Biochemist: The target is a GNAT family acetyltransferase from Bacillota: MEFKEETSRIVLLDEGKEIGEITWSTDGGDGLIVEHTGVDGTYRGQGLAGKLVAEVVAYARRNDKKIIPVCSYAKKEFERTPDYEDVWKK

The starting antibody Fv is: VH: QVQLQQWGAGLLKPSETLSLTCAVYGGSISGHPLSWIRQPPGKGLEWIGEIDDDGNTNYNPSLKSRVTMSVDTSKNQFSLKVSSVTAADTAVYFCARGHEKKVGMGVWGKGTTVTVSS VL: QSVLTQPPSASGTPGQRVSISCSGSSSNLGNYLVWWYQQLPGTAPKLLIFYNNKRPSGVPDRFSGSKSGTSASLAISGLRSEDEADYYCAALDFSSLIFVFGTGTKVTVL

Structure prediction before any mutation:
């Protein structure tokens, strides 16, 4: 499995098949408004959605961005992960 | 272009279950937040909850014990049930979907008037 | 229960600028994003503004939004008779992941 950066999203690939994604919009400044985190139903239960959030956090750190976690999954991940506080735009 | 059509019984007695359905035309429910909102006569808007195409829900805490939402992707539909209704549940009920997969209520149904008799 | 507070009414004459305030808290408007909805008499709400200041396709640029701290504002420039409606702000409340609506503002065109 591998992650691939695309314009305003990161996709999760299993042997070239897209099985998950995390998507965002920009706020016009340094904010990434994370709108959707999704994993194909047949791949659930493996912690993959949490890995997608971790990837967008790493992306934000590399690009000097902050994250506004608006989708329900991303919000929950940020609330339970103290390491994400430095990139959380409140 | 994208249109939401909604239906369900408009007159209920106390203790009955409200049941409403919303169908999406000219677009898909997949990847969009799907919401129900209500408006009592002469009052403001109250968000009831949302569901995604995987069935994950998030409900208004004031209603959570009585609310169930569901999705049927094969029919491009989503539904609301409110159990144990009282006169306080009399309202116009709206369904809504996000526009362009954005968070929020971007495209709305026309509303269903629900009256709970006294 | 979290509530966004709006003035109950606002009015202007055609061509005037009308502003509607929306007051919230750190758990909702302090979360950076506000939506605005227009509800014409007898109709469903319509999205005017999302993500603080963005307009969906088809919304005229005389509608504009702004947010600062725990307050937001909708401005209607060049007021027209068809703008007579109820206006609601909305925000995500991050303490519970729910949407909350403002109390609503009735705009009257004199």
């Amino acid at each position: 499995m591998e992650f691939k950066e695309e314009t305003s999203r990161i996709v999760l690939l299993d042997e070239g098949k897209e099985i998950g994604e995390i998507t965002w919009s920009t706020d016009g400044g340094d904010g990434l408004i994370v709108e959707h985190t999704g994993v194909d139903g047949t791949y659930r239960g493996q912690g993959l959605a949490g890995k997608l959030v971790a990837e967008v956090v790493a992306y934000a750190r590399r690009n000097d961005k902050k994250i506004i976690p608006v989708c329900s999954y991303a919000k929950k991940e940020f609330e339970r992960t103290p390491d994400y506080e430095d990139v959380w735009k409140k | 272009q994208v249109q939401l059509q909604q239906w369900g019984a408009g007159l209920l007695k106390p203790s009955e279950t409200l049941s409403l359905t919303c169908a999406v035309y000219g677009g898909s429910i997949s990847g969009h937040p799907l919401s129900w909102i209500r408006q009592p006569p002469g009052k403001g808007l109250e968000w009831i909850g949302e569901i995604d195409d995987d069935g994950n829900t998030n409900y208004n805490p004031s209603l959570k014990s009585r609310v169930t939402m569901s999705v049927d992707t094969s029919k491009n539909q989503f539904s609301l049930k409110v159990s144990s209704v009282t006169a306080a549940d009399t309202a116009v009920y709206f369904c809504a979907r996000g526009h362009e997969k954005k968070v929020g209520m971007g495209v709305w149904g026309k509303g269903t008037t629900v009256t709970v008799s006294s | 229960q979290s509530v966004l507070t709006q003035p109950p009414s606002a009015s202007g004459t055609p061509g005037q600028r009308v502003s509607i305030s929306c007051s919230g808290s750190s758990s909702n408007l302090g979360n950076y994003l506000v939506w605005w909805y227009q509800q014409l008499p007898g109709t469903a709400p319509k999205l005017l503004i999302f993500y603080n200041n963005k307009r969906p396709s088809g919304v005229p640029d005389r509608f504009s939004g702004s947010k600062s701290g725990t307050s937001a504002s909708l401005a209607i420039s060049g007021l027209r008779s068809e703008d007579e409606a109820d206006y609601y702000c909305a925000a995500l409340d991050f303490s519970s992941l729910i949407f909350v609506f403002g109390t609503g503002t009735k705009v009257t065109v004199l």

Where do they meet?

Structural biologist: Light Leu33, light Tyr51 and heavy Val103 cover a patch around target Ile33, Glu35, Ile68 and Val70. Heavy Lys102 pairs with target Glu35, and light CDR3 lies against target Lys75. Residues marked heavy or light are the antibody's, numbered sequentially along each chain. All structures and binding effects here are computed, not measured.

Biochemist: The first mutant has threonine in place of light Lys54, which grazes target Thr26, and tryptophan in place of light Phe94, which contacts target Pro69 and Lys75. Better or worse?

Structural biologist: Predicted better, so it becomes the template for further edits. Light Thr54 makes no lasting contact, light Trp94 rests on target Lys90, and heavy Glu50 gains a salt bridge to target Lys75. This comparison alone cannot separate the edits.

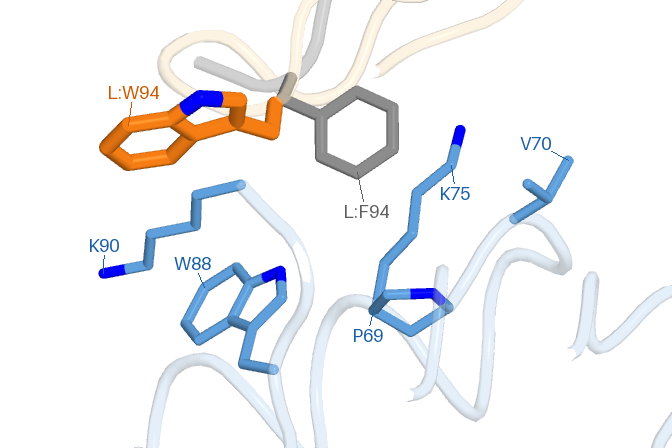
Tryptophan (orange) in place of light Phe94 (gray), with target Pro69, Lys75 and Lys90 among the blue residues. These views use one predicted model apiece and draw its polar contacts as dashes; the text goes by what most predictions agree on, which may be fewer bonds.

Biochemist: Light Tyr51 lies against target Ile33 and hydrogen-bonds to target Glu35. Gain, loss or no change from tryptophan in its place?

Structural biologist: A large predicted loss. No reliable pose emerges, but the bulkier ring, lacking a hydroxyl, may fit poorly.

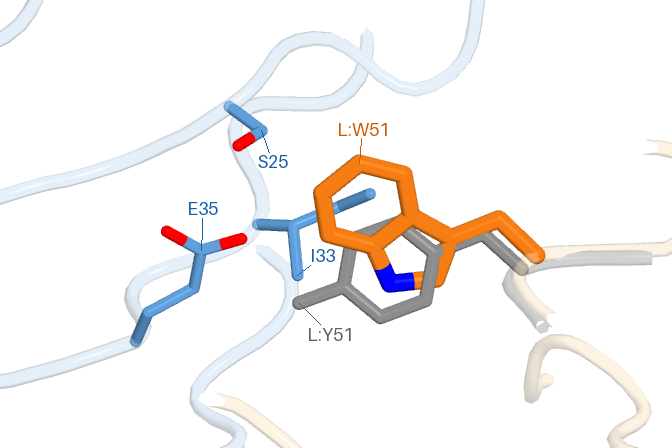
Tryptophan in place of light Tyr51, overlaid on the template's pose beside target Ser25, Ile33 and Glu35.

Biochemist: I only have budget for improvements. Does lysine in place of light Thr54, which has no stable contact, qualify?

Structural biologist: It doesn't; predicted binding is flat, and threonine stays. Lysine finds no partner either, suggesting that light Trp94 drives the earlier gain.

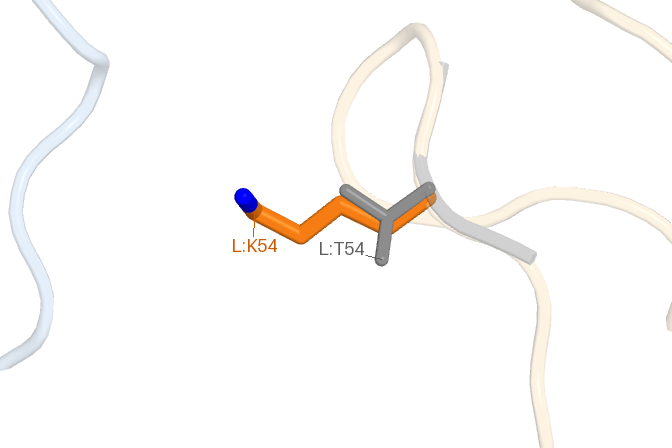
Lysine in place of light Thr54, with no target residue near enough to draw.

Biochemist: Take glutamate in place of light Gly30, which is clear of the target, and phenylalanine in place of light Trp94, on target Lys90. Better or worse?

Structural biologist: Predicted better, and this is the new template. Light Glu30 stays unengaged, while light Phe94 meets target Ile68, Lys89 and Lys90. The pose shifts: heavy Asn56 reaches target Ser72 and Lys76, and heavy Glu50 loses its salt bridge. The new seating may explain why phenylalanine now suits, though neither edit is isolated.

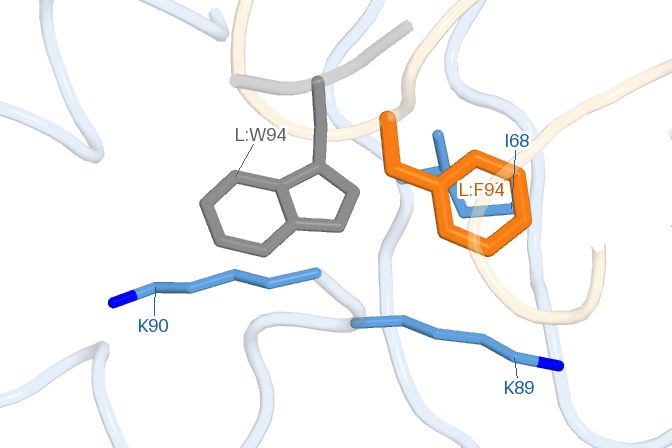
Phenylalanine in place of light Trp94 near target Ile68, Lys89 and Lys90, with the old binder overlaid on the new pose.

Biochemist: Gain, loss or no change from tyrosine in place of light Phe94, against those three target residues?

Structural biologist: No predicted change. The ring keeps target Ile68 and Lys90, and the hydroxyl apparently adds little.

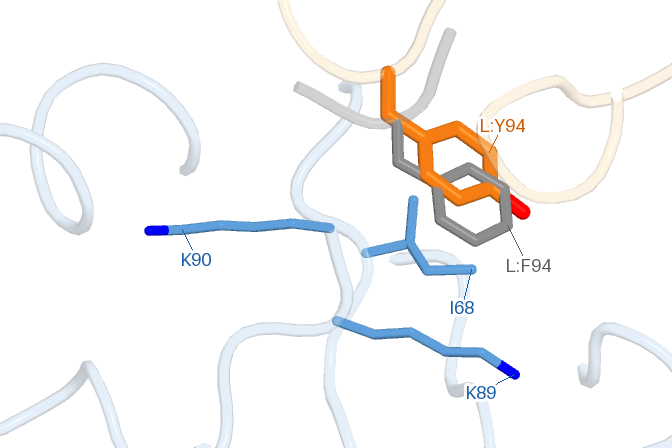
Tyrosine in place of light Phe94, near target Ile68, Lys89 and Lys90.

Biochemist: Consider glycine in place of light Leu92, which brushes target Val70, with tryptophan in place of light Leu97, against target Val70 and Lys75. Does that qualify?

Structural biologist: It doesn't; predicted binding falls sharply, with no dependable pose. Glycine might loosen the loop, or tryptophan might crowd the interface.

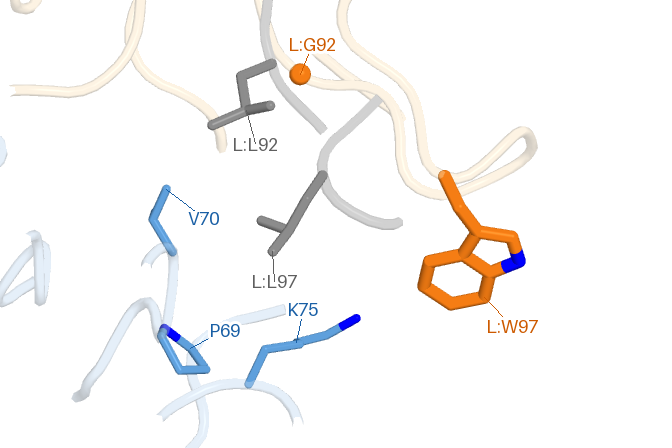
Glycine and tryptophan in place of light Leu92 and Leu97, overlaid on the template's pose near target Pro69, Val70 and Lys75.

Biochemist: Heavy Lys101 only skims target Glu35. Would isoleucine in its place bind better or worse?

Structural biologist: Far worse, by prediction, although it contacts target His36. Losing a positive charge near target Glu35 may be the cost, since electrostatic attraction needs no close packing.

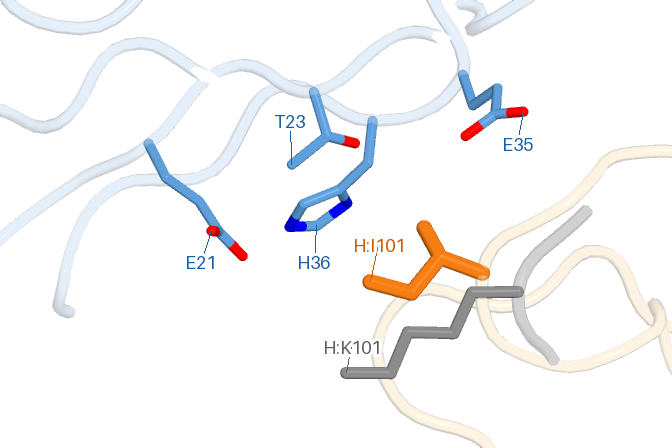
Isoleucine in place of heavy Lys101, near target Glu21, Thr23, Glu35 and His36.

Biochemist: Now serine in place of light Tyr51, on target Ser25, Ile33 and Glu35, and methionine in place of light Phe94, on target Ile68, Lys89 and Lys90. Gain or loss?

Structural biologist: A large computed loss, leaving the pose uncertain. Two aromatic rings disappear together, and either could matter.

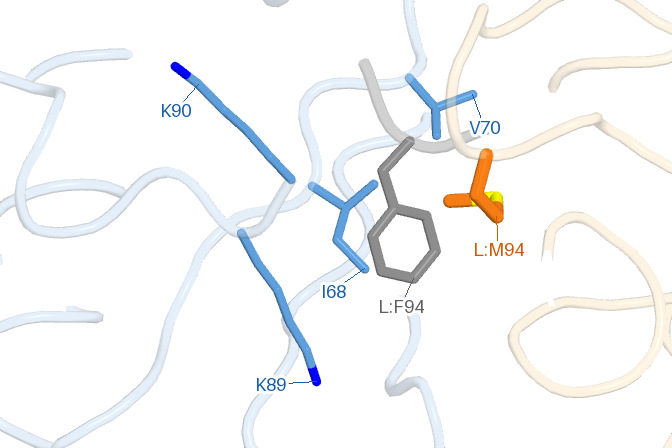
Methionine in place of light Phe94, near target Ile68, Val70, Lys89 and Lys90.

Biochemist: What about phenylalanine in place of light Tyr51, the partner of target Glu35, with isoleucine in place of light Leu97, on target Val70 and Lys75? Worth my budget?

Structural biologist: No; predicted binding drops steeply. Isoleucine keeps those contacts, but phenylalanine holds only target Ser25 and Ile33. The pose shifts, and target Glu35 loses both its hydrogen bond and its salt bridge to heavy Lys102. I suspect the missing hydroxyl, without excluding isoleucine.

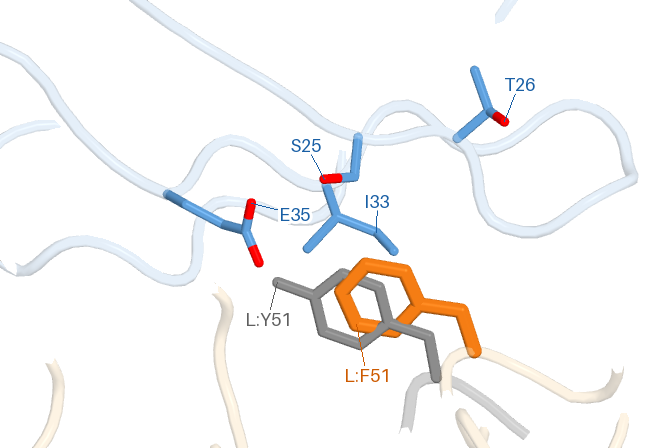
Phenylalanine in place of light Tyr51, near target Ser25, Ile33 and Glu35.

Biochemist: Light Asn31 rests on target Lys90. Is aspartate in its place better or worse?

Structural biologist: Neither; the prediction is about the same. The contact persists, so similar shape and polarity seem to count more than charge.

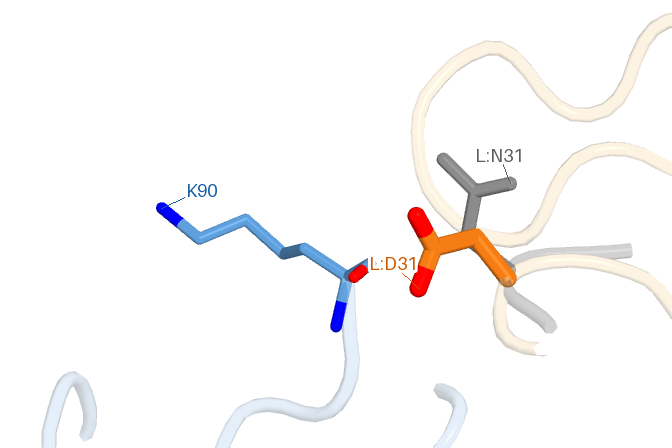
Aspartate in place of light Asn31, beside target Lys90.

Biochemist: Next is histidine in place of light Phe94, on target Ile68, Lys89 and Lys90, plus threonine in place of light Ser96, which has no regular partner. Gain or loss?

Structural biologist: A predicted loss. Histidine keeps target Ile68 and Lys90, and threonine grazes target Lys75. Tyrosine keeps the same pair without penalty, so the contacts don't explain this.

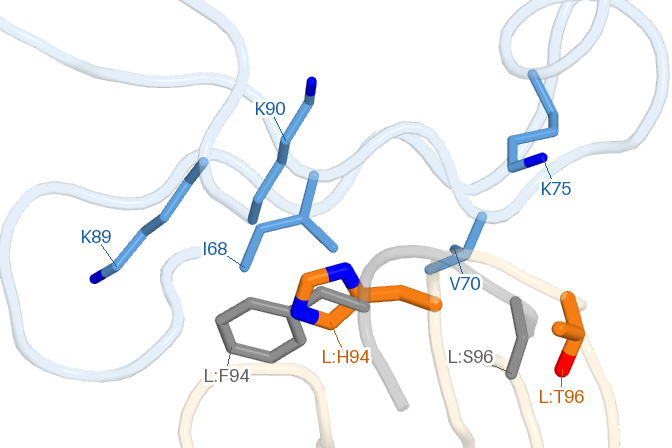
Histidine and threonine in place of light Phe94 and Ser96, near target Ile68, Lys75 and Lys90.

Biochemist: Does tryptophan in place of light Tyr51, at target Glu35, qualify alongside valine in place of light Phe94, at target Ile68, Lys89 and Lys90?

Structural biologist: It doesn't; modelled binding is far weaker. In a shifted pose, tryptophan merely brushes target Ser25, and valine meets target Ile68 and Val70. That tryptophan is damaging alone, so valine's share is unclear.

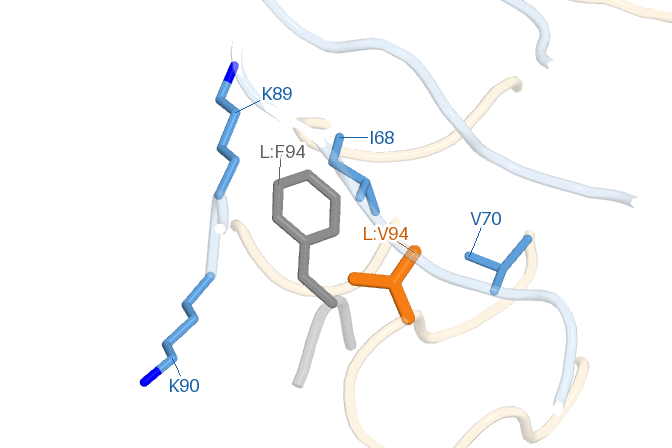
Valine in place of light Phe94, near target Ile68, Val70, Lys89 and Lys90.

Biochemist: Better or worse with isoleucine in place of light Asn31, which touches target Lys90?

Structural biologist: Predicted far worse. The contact goes, the pose moves, and hydrogen bonds to target Lys75 and Lys76 disappear elsewhere. Since aspartate is tolerated, this position probably needs a small polar group.

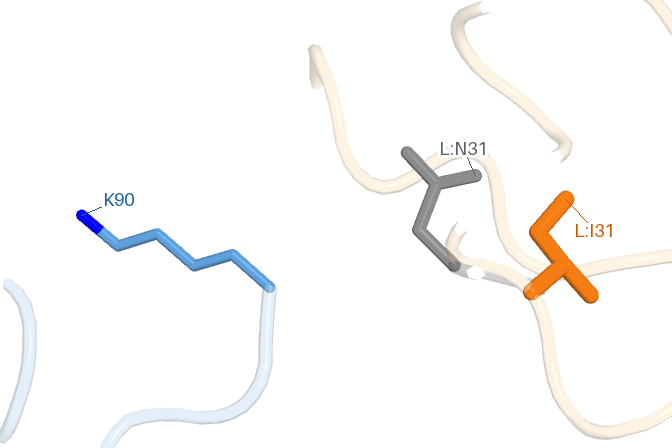
Isoleucine in place of light Asn31, with target Lys90.

Biochemist: Heavy Asn56 touches target Ser72 and hydrogen-bonds to target Lys76. Gain, loss or no change from threonine in its place?

Structural biologist: No computed change. Only the target Ser72 contact remains, so that hydrogen bond looks dispensable.

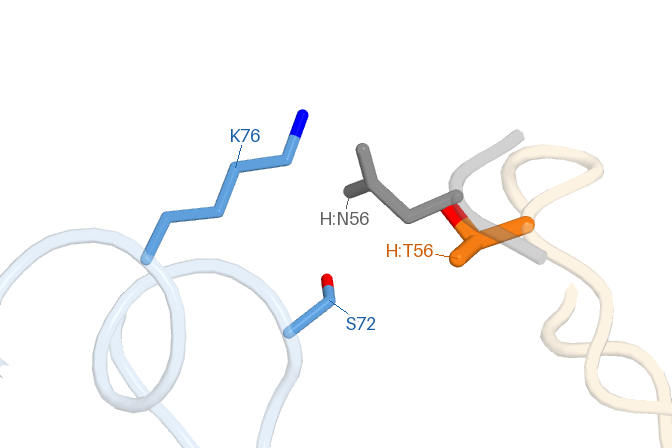
Threonine in place of heavy Asn56, near target Ser72 and Lys76.

Biochemist: Does proline in place of light Phe94, still on target Ile68, Lys89 and Lys90, qualify?

Structural biologist: It qualifies; predicted binding rises, and this becomes the template. Proline touches just target Lys90, while light Asn31 gains target Lys89. By restricting the backbone, proline may favor a loop shape that outweighs the lost packing.

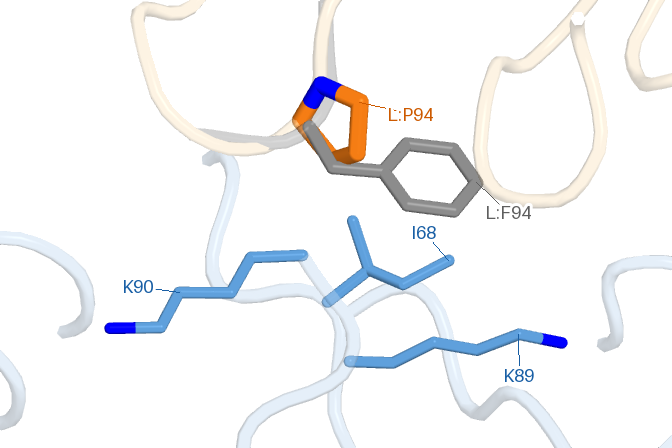
Proline in place of light Phe94, near target Ile68, Lys89 and Lys90.

Biochemist: Heavy Val103 sits on target Val70. Is methionine in its place better or worse?

Structural biologist: Predicted worse. That contact survives, but heavy Asp52 loses its hydrogen bond to target Ser72, and light Pro94 trades target Lys90 for Ile68. The longer side chain may unsettle the fit, despite a new salt bridge from heavy Asp54 to target Arg44.

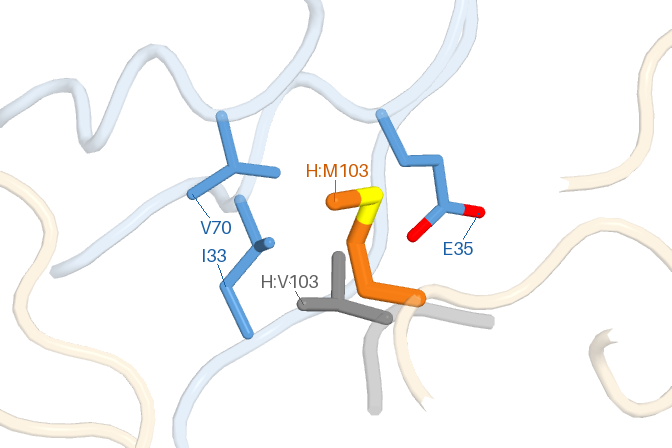
Methionine in place of heavy Val103, near target Ile33, Glu35 and Val70.

Biochemist: Take aspartate in place of light Asn52, which hydrogen-bonds to target Asp27's backbone, and valine in place of light Leu97, on target Val70 and Lys75. Gain or loss?

Structural biologist: A large predicted loss. The pose shifts, aspartate disengages, and valine scarcely reaches target Val70. Charge repulsion or shorter reach could be responsible, and new salt bridges to target Arg44 don't compensate.

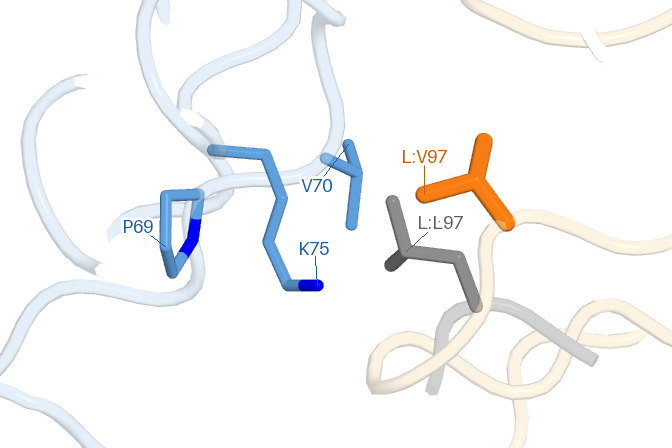
Valine in place of light Leu97, near target Pro69, Val70 and Lys75.

Biochemist: On this template, does tryptophan in place of light Tyr51, against target Ser25, Ile33 and Glu35, earn its budget?

Structural biologist: It doesn't; expected binding falls a long way. Tryptophan touches target Ile33 and Glu35 without the hydrogen bond, and heavy Lys102 loses its bond to target Ser25. An aromatic ring alone seems insufficient.

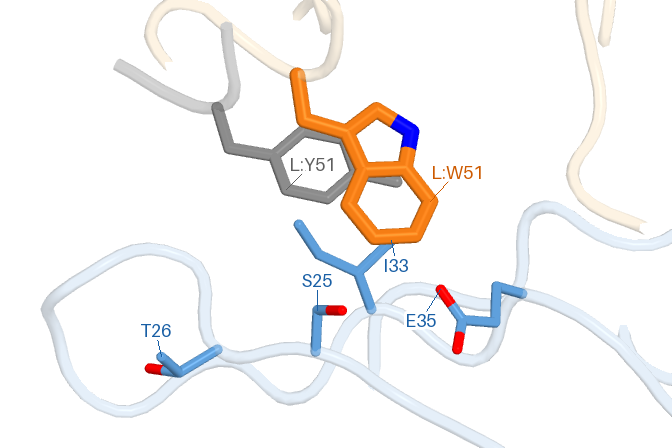
Tryptophan in place of light Tyr51, near target Ser25, Thr26, Ile33 and Glu35.

Biochemist: Which design is best overall?

Structural biologist: The one with glutamate in place of light Gly30, threonine in place of light Lys54 and proline in place of light Phe94. It is predicted to bind far better than the start, with a confidently modelled interface: VH: QVQLQQWGAGLLKPSETLSLTCAVYGGSISGHPLSWIRQPPGKGLEWIGEIDDDGNTNYNPSLKSRVTMSVDTSKNQFSLKVSSVTAADTAVYFCARGHEKKVGMGVWGKGTTVTVSS VL: QSVLTQPPSASGTPGQRVSISCSGSSSNLENYLVWWYQQLPGTAPKLLIFYNNTRPSGVPDRFSGSKSGTSASLAISGLRSEDEADYYCAALDPSSLIFVFGTGTKVTVL

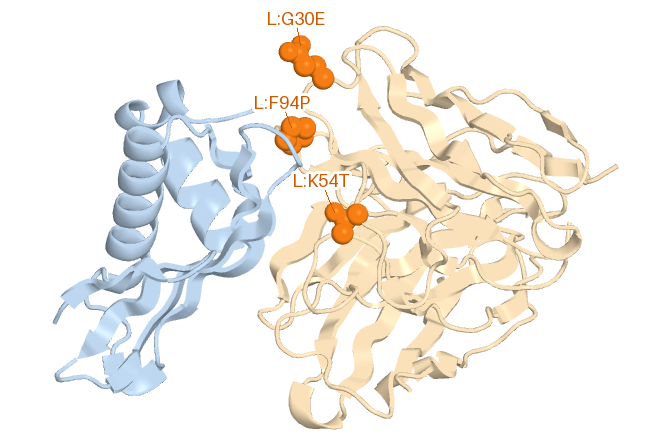
The final complex, with the target pale blue, the binder pale orange and side chains differing from the start as orange spheres.

Biochemist: What does this target want from a binder?

Structural biologist: The predictions favor light Tyr51 and heavy Lys102 offering a hydroxyl and a positive charge to target Glu35, with heavy Lys101 nearby. They favor moderate aliphatic side chains on the hydrophobic patch: light Leu33 on target Ile33, and heavy Val103 and light Leu97 on target Val70. Small polar residues line the rim, with light Asn31 at target Lys89 and Lys90, light Asn52 at target Asp27, and heavy Asp52 and Asn56 at target Ser72. At light position 94, proline fares best.

They argue against tryptophan at light 51, isoleucine at light 31 or heavy 101, and methionine at heavy 103. Other replacements of light Tyr51, and those of light Leu97, also look risky, though that evidence comes only from paired edits.